# A two-helix minibinder on the side of a beta barrel

The starting design is a 63-residue minibinder, two helices joined by a short loop, lying against an outer membrane beta-barrel protein from an unclassified Sulfurospirillum. Every structure and outcome here comes from a prediction model, and nothing has been measured in the lab.

Target sequence: MKNKFLSGIFLISSLAMGVNAKDYATDIHIGISSSYIDSENKTAYNMGYGISKTFDNKIFTAVSFDVEYASPRRGSLYGYGVDFKLGYNVWDKLNAYSIVAGKGQSTNGDTAYGFGYGAGVEYPVTQSVAVAVEYKNYNMVSSNIPDYEYEILGLNLKYIF

Starting binder: DAEAMLKMAKVLTKVVKKITKILKNSDMADDENVKDIIKRNEKAIDVLEELKEIFKKLIEENQ

The predicted pose of the binder on its target:
């Protein structure tokens, strides 16, 4: 059930990107970030898979799925999320974009879910490698702990196929 | 942390394999763009398998 739901979201997102359907790119990416929960800074790591498309009019779209690990002061966080990105190719090779995202994360037996927004830039270093810097802010809700804000400022290395 | 990275690579591999299987079994499997995504996903899985081996060796070296 969750696999069909996740796949349905991914397929619908891919179709929404595909007016001129030839120039899809896929990537695997690894990232490191500064994360903030209740004003405490911690390091987070992520690994993800993305599909993106740049249209002839320079509009950039992407969708990604990420898994995440962070070491907050009160225990480890594990998470997963889906990001939707919409932006524009600016200044030669630089892509600048907005992000809307959903996330789930677990710590100490409690699960929180949330939605977030952000922005990022991406620059291809080679034909197969790109670097991205992203900021995201999530509002997280849980049944057993107070709602919290989760901020991420991250650096991603992408390998494009 | 190599252990966390290995765990993440394992989860991501499973997700990419499931997405690829769904695409292959879908009504869209004959679309040229879907075929291209499937091919690229198979290359991505190969890279993920290599990453998992690298992280396993790093864990062994730190023990």
């Amino acid at each position: 059930m969750k696999n069909k739901f996740l796949s349905g979201i991914f397929l619908i997102s891919s179709l929404a990107m595909g007016v001129n359907a030839k120039d899809y790119a896929t990537d695997i990416h690894i990232g490191i970030s500064s994360s903030y929960i209740d004003s405490e800074n911690k390091t987070a790591y992520n690994m993800g898979y993305g599909i993106s498309k740049t249209f002839d009019n320079k509009i950039f779209t992407a969708v990604s799925f990420d898994v995440e690990y962070a070491s907050p002061r009160r225990g480890s966080l594990y998470g997963y999320g889906v990001d939707f990105k919409l932006g524009y190719n600016v200044w030669d090779k630089l892509n600048a974009y907005s992000i809307v995202a959903g996330k789930g994360q677990s710590t100490n037996g409690d699960t929180a879910y949330g939605f977030g927004y952000g922005a990022g830039v991406e620059y291809p270093v080679t034909q197969s490698v790109a670097v991205a810097v992203e900021y995201k802010n999530y509002n997280m809700v849980s049944s057993n702990i107070p709602d919290y804000e989760y901020e991420i400022l991250g650096l991603n290395l992408k390998y494009i196929f | 942390d190599a252990e966390a990275m290995l765990k993440m690579a394992k989860v991501l591999t499973k997700v990419v394999k499931k997405i690829t299987k769904i695409l292959k079994n879908s009504d869209m499997a004959d679309d040229e763009n879907v075929k291209d995504i499937i091919k690229r996903n198979e290359k991505a899985i190969d890279v993920l398998e290599e990453l998992k081996e690298i992280f396993k060796k790093l864990i062994e070296e730190n023990q």

Binder helix 1 runs across the barrel's strands, with M8 nestled beside the target's Y45 and Y69, and L12 over the target's M47, G48 and F65. Its far end and the loop meet the target's N-terminal helix at F10, L11 and L15. Helix 2 lies along the target's T26, I28 and terminal F161, and its N41 hydrogen bonds to the target's Y49.

Each mutant is built on the best design so far, the incumbent, and compared with it.

## The middle of the two helices

The first mutant is L12F+L48I. Binder L12 covers the target's M47, G48 and F65, while binder L48 rests against the target's I28. The predicted effect is negative, and the model no longer places the binder with confidence. A rigid ring may fit poorly where leucine sat, or beta-branched isoleucine may suit helix 2 less well, but the two changes cannot be separated.

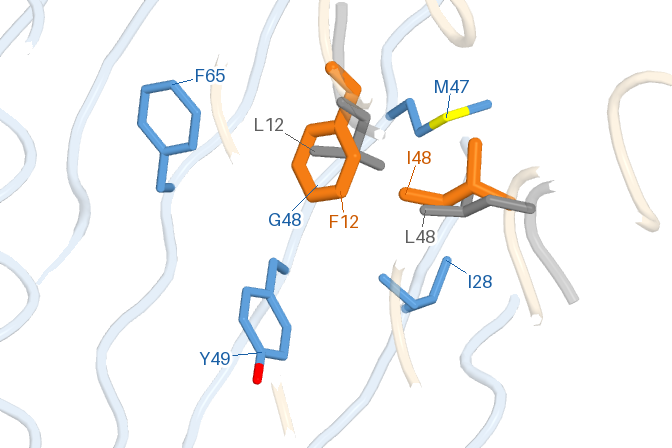
L12F+L48I near the target's I28, M47, G48, Y49 and F65, with old side chains in gray, new ones in orange and target residues in blue. Each close-up shows one of several predicted models, with close polar atoms joined by dashes; the text follows the consensus of the predictions, so the two can differ.

V16F+R40Q also changes both helices. Binder V16 touches the target's Y49, and binder R40 lies against the target's T26 while hydrogen bonding to the backbone of Y24 and F161. Here the predicted effect is strongly negative, with no reliable binding geometry to inspect. Glutamine gives up arginine's charge and reach, and phenylalanine needs much more room than valine. Either could be responsible.

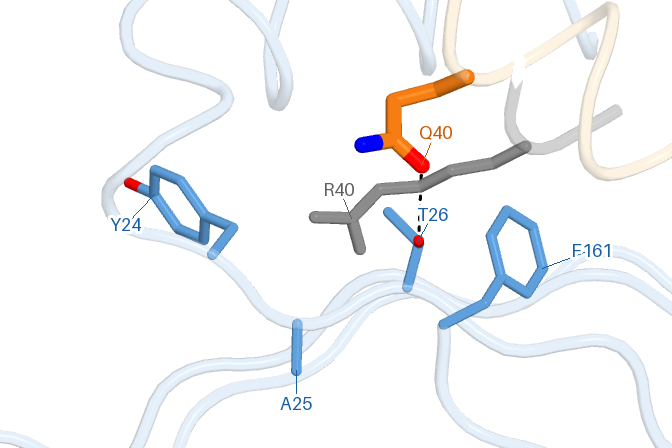
R40Q beside the target's Y24, A25, T26 and F161.

A44S adds a hydroxyl to a binder alanine tucked against the target's I28 and F161. The predicted effect is negative. The binder's position becomes uncertain, so there are no contacts to explain the loss. One possibility is that the hydroxyl sits among nonpolar groups without finding a hydrogen bond partner.

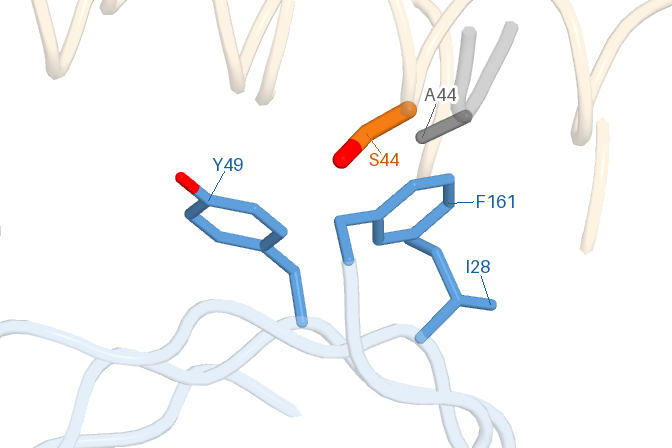
A44S with the target's I28, Y49 and F161.

L12Y+K43R replaces the binder leucine over the target's M47, G48 and F65, along with a binder lysine that leans on the target's F161. The predicted effect is large and negative, again without a trustworthy pose. Both mutants with an aromatic ring at position 12 have lost ground, which suggests that leucine fits better, although each carries a second mutation. The starting design remains the incumbent.

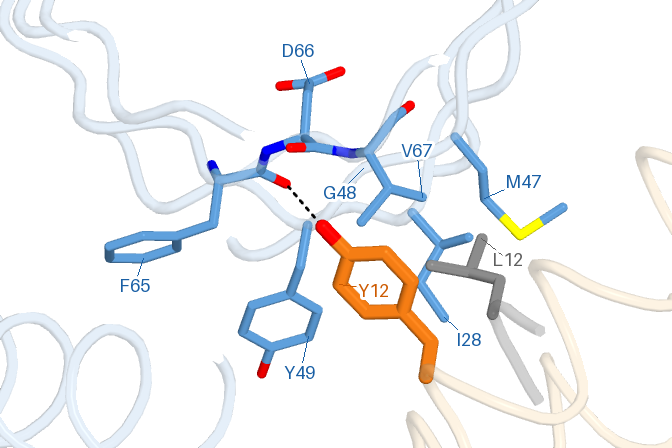
L12Y among the target's I28, M47, G48, Y49, F65, D66 and V67.

## The flanks of the barrel patch

In K7Y+R40K, the binder gives up a lysine that only grazes the target's Y78, and the arginine that contacts the target's T26 and bonds to the backbone of Y24 and F161. The predicted effect is positive, and both mutations pass into a new incumbent.

Binder Y7 brushes the target's V67 and Y78. Binder K40 lies against the target's T26 and F161 without arginine's hydrogen bonds, and binder I19 picks up the target's Y49. Lysine may settle more easily here while keeping the positive charge, and tyrosine offers a broader surface at the rim. Neither can be credited alone.

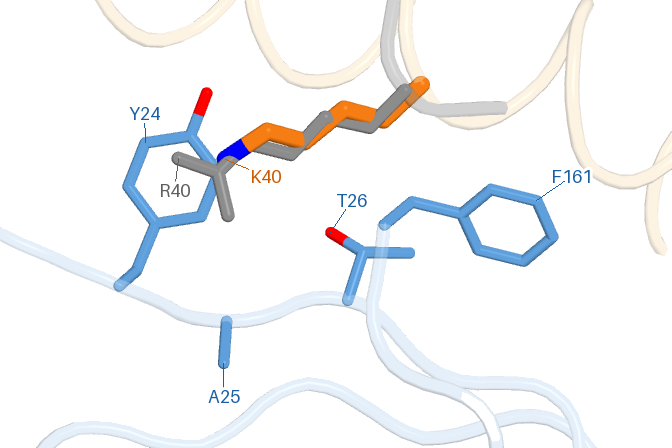
R40K next to the target's Y24, A25, T26 and F161.

V16L lengthens the binder side chain that touches the target's Y49. Its predicted effect is negative. Leucine still reaches Y49, but binder I19 loses its contact with that ring. The extra bulk probably disturbs the way these neighbors share the tyrosine, which would also fit the earlier mutant containing V16F.

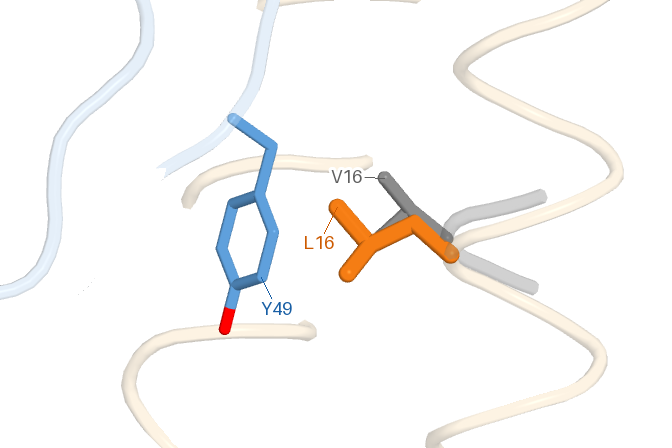
V16L against the target's Y49.

K40L puts a purely nonpolar side chain in place of the binder lysine lying along the target's T26 and F161. The predicted effect is sharply negative, and the model cannot settle on a placement. Arginine and lysine both support a well-defined complex, whereas the mutants with leucine or glutamine do not. The site seems to favor a long chain with a positive tip, plausibly because backbone oxygens and the target's C-terminal carboxylate are nearby.

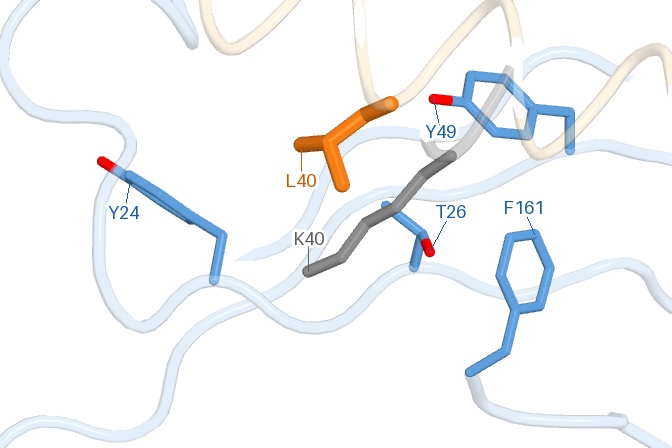
K40L with the target's Y24, T26, Y49 and F161.

M8Q+K40L combines that mutation with a change to binder M8, which spans the target's Y45, N46, V67, E68 and Y69. The predicted effect is again strongly negative and the pose unresolved. Since K40L does comparable damage alone, this mutant says little about position 8, except that glutamine does not rescue it.

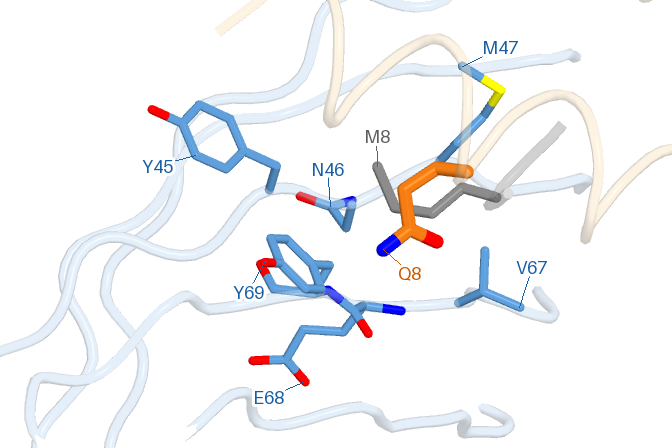
M8Q amid the target's Y45, N46, M47, V67, E68 and Y69.

V47E introduces an acid where a binder valine meets the target's F161. This has a large negative predicted effect, leaving no dependable picture of the interface. Glutamate likely pays for shedding water beside a phenyl ring, and it may also be repelled by the target's terminal carboxylate.

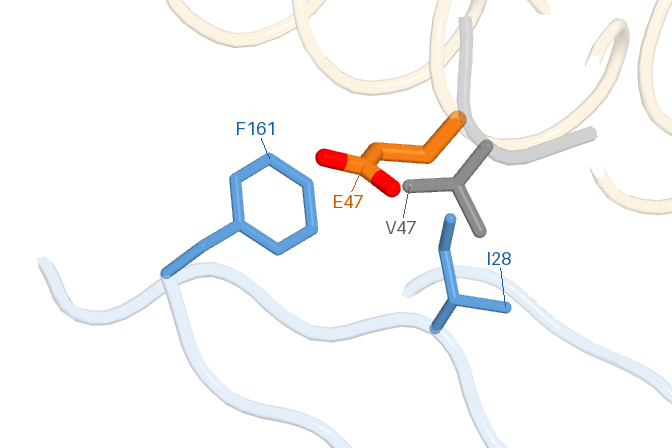
V47E near the target's I28 and F161.

M8Q on its own replaces the binder methionine that lies among the target's Y45, N46, V67, E68 and Y69. The predicted effect is negative. Glutamine hydrogen bonds to the backbone of the target's Y45 and V67 and touches N46, M47 and V67, but the contacts with E68 and Y69 are gone. The new bonds apparently do not repay the loss of methionine's broad, nonpolar fit. The K7Y+R40K design is still the incumbent.

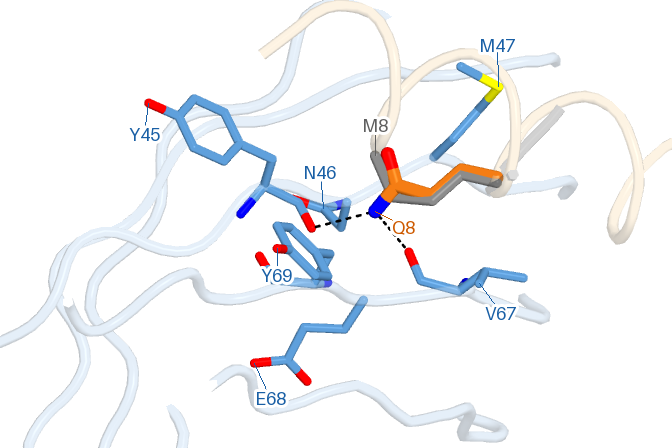
M8Q with the target's Y45, N46, M47, V67, E68 and Y69.

## Where the target's chain begins and ends

L23V shortens a residue near the end of binder helix 1 that touches L11 in the target's N-terminal helix. The predicted effect comes out negative. Valine contacts the target's L15 instead, while binder I19 shifts onto the target's L11 and leaves Y49. A shorter side chain seems to make the helices repack at the expense of a contact with the barrel.

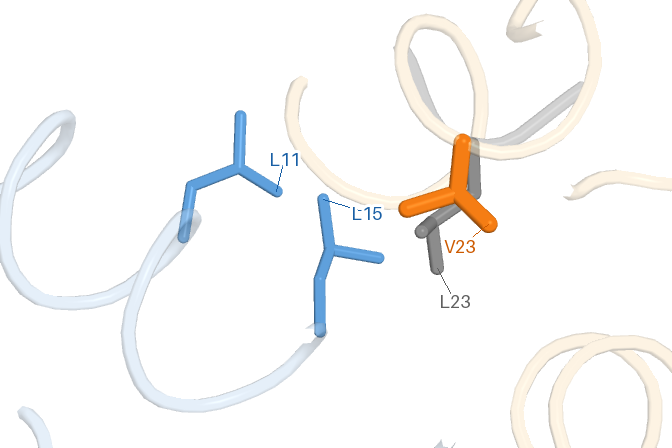
L23V beside the target's L11 and L15.

K43V swaps the binder lysine resting on the target's F161 for a small hydrophobic residue. For this mutant the predicted effect is negative. Valine keeps the contact, and binder M5 and A44 gain the target's I30 and Y49, respectively. Binder K40, however, trades its packing against F161 for a hydrogen bond to that residue's backbone, and binder I19 loses the target's Y49. This mixed exchange gives no clear explanation, though losing a positive charge near the target's C-terminus may matter.

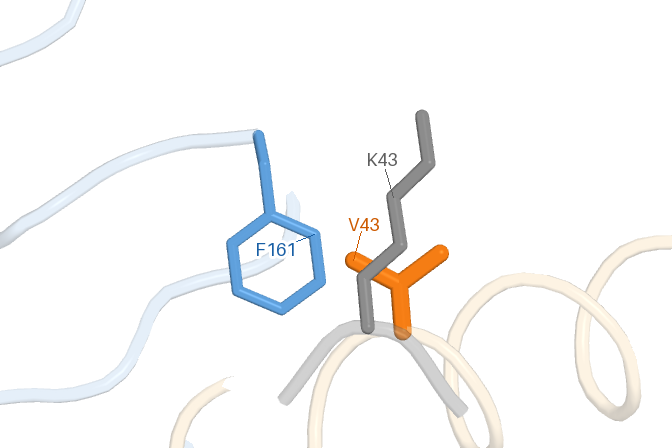
K43V against the target's F161.

I22G removes a binder side chain that contacts the target's L11. The predicted effect is positive, so this mutant becomes the incumbent. Glycine makes no persistent contact, but binder N33 gains a hydrogen bond to the backbone of the target's V19. Glycine usually destabilizes a helix, yet near the end of this one, the extra room or flexibility may let the target's N-terminal segment settle more comfortably.

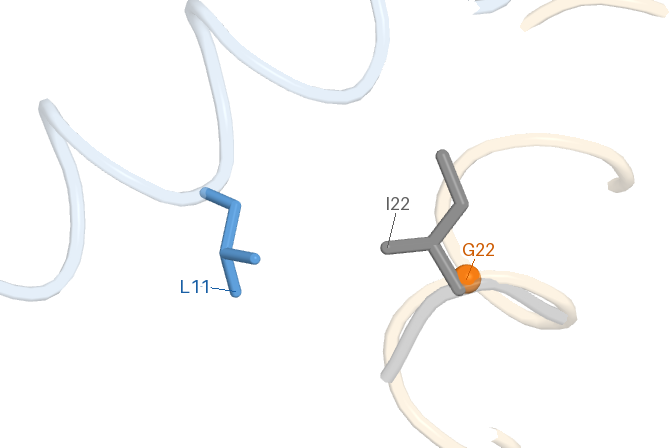
I22G next to the target's L11.

Next door, L23M changes the binder leucine that touches the target's L11. Its predicted effect is positive, and the mutation is carried forward. Methionine keeps L11 and also reaches the target's F10, while binder L12 drops a contact with the target's Y49. Taken with the valine result, this suggests that position 23 benefits from a long, flexible, nonpolar chain that can span neighboring residues of the target's helix.

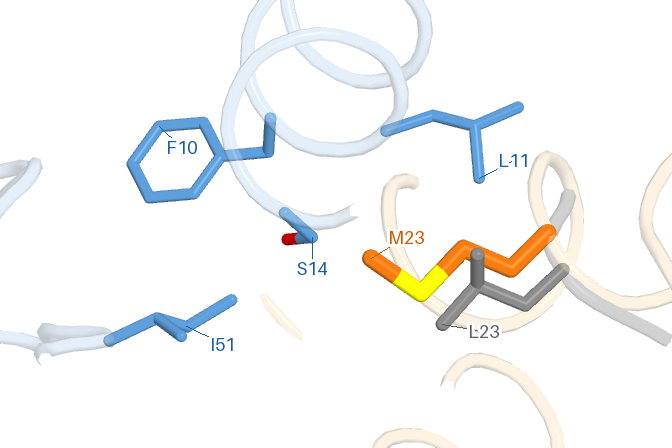
L23M with the target's F10, L11, S14 and I51.

## Along helix 2 and back to the turn

L51M alters a binder leucine that has no consistent contact with the target. The predicted effect is neutral, and the incumbent stays. Methionine does reach the target's M47, but binder A9, L12 and F55 already cover that residue in the starting design, so another touch may add little.

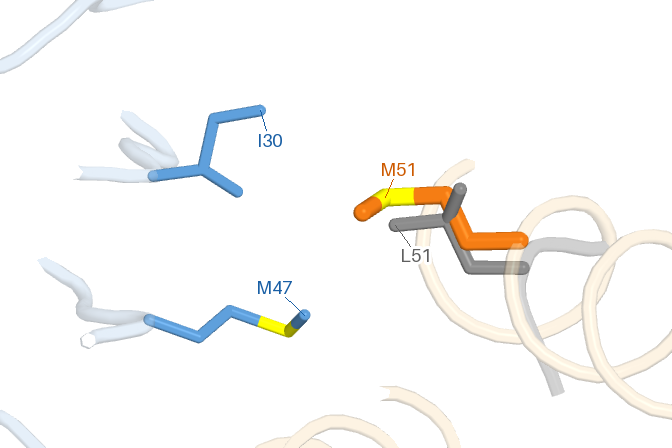
L51M near the target's I30 and M47.

A44N places an amide where the binder alanine meets the target's I28 and F161. The prediction is essentially unchanged, and the mutation is not kept. Asparagine retains both contacts and hydrogen bonds to the target's T26, while binder V15 gains the target's L6. A polar group may be acceptable here if it can reach a partner, as serine perhaps could not, though the two were tried in different backgrounds.

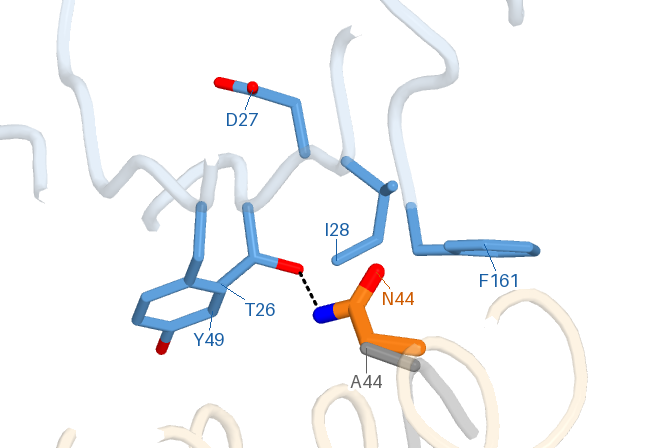
A44N among the target's T26, D27, I28, Y49 and F161.

G22I puts isoleucine back in place of the binder glycine, which only skims the target's S7. The predicted effect is negative. The contact with the target's L11 returns, yet the design fares worse, so the preference for glycine holds with either leucine or methionine at position 23. The contacts do not show why, though crowding or stiffness at the helix end is a reasonable guess.

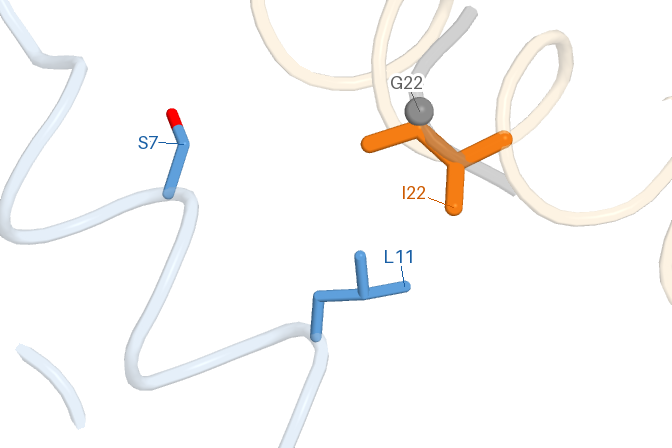
G22I beside the target's S7 and L11.

## What this target wants

The best design overall carries K7Y+I22G+L23M+R40K. It is predicted to be a large improvement on the start, and its interface is modelled with confidence.

Final binder: DAEAMLYMAKVLTKVVKKITKGMKNSDMADDENVKDIIKKNEKAIDVLEELKEIFKKLIEENQ

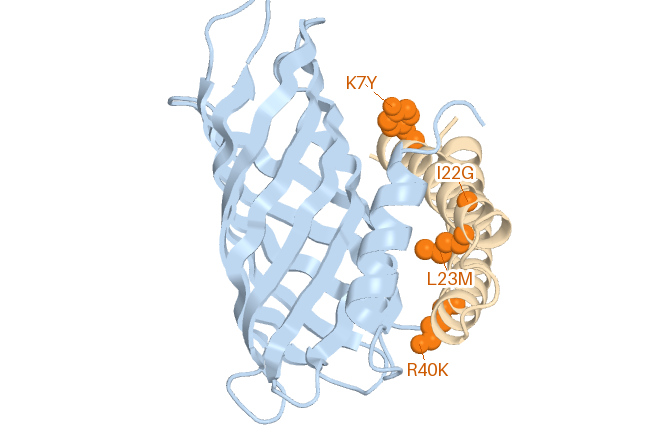
The final complex, with the target in pale blue, the binder in pale orange and the side chains that differ from the start as orange spheres.

On the barrel's strands, the predictions favor fitted, nonpolar side chains from binder helix 1: methionine at 8 between the target's Y45 and Y69, leucine at 12 over M47, G48 and F65, and a compact valine at 16 that shares Y49 with binder I19. Binder Y7 rests on the target's Y78, but its own contribution was never isolated.

Around the target's T26, I28 and F161, they favor a long, positively charged residue at binder position 40, with lysine at 43 and valine at 47. Position 44 does equally well with alanine or asparagine. In the final model, binder K40 hydrogen bonds to the backbone of the target's Y24, and binder N41 keeps its bond to the target's Y49. Against the target's N-terminal helix, the preferred pairing is glycine at binder position 22 and methionine at 23.

The predictions argue most strongly against leucine at binder position 40 and an acid at 47. They also disfavor glutamine at 8, extra bulk at 16, isoleucine at 22, valine at 23 or 43, and serine at 44. Aromatic rings at 12 look unpromising, though they were only tried alongside other mutations.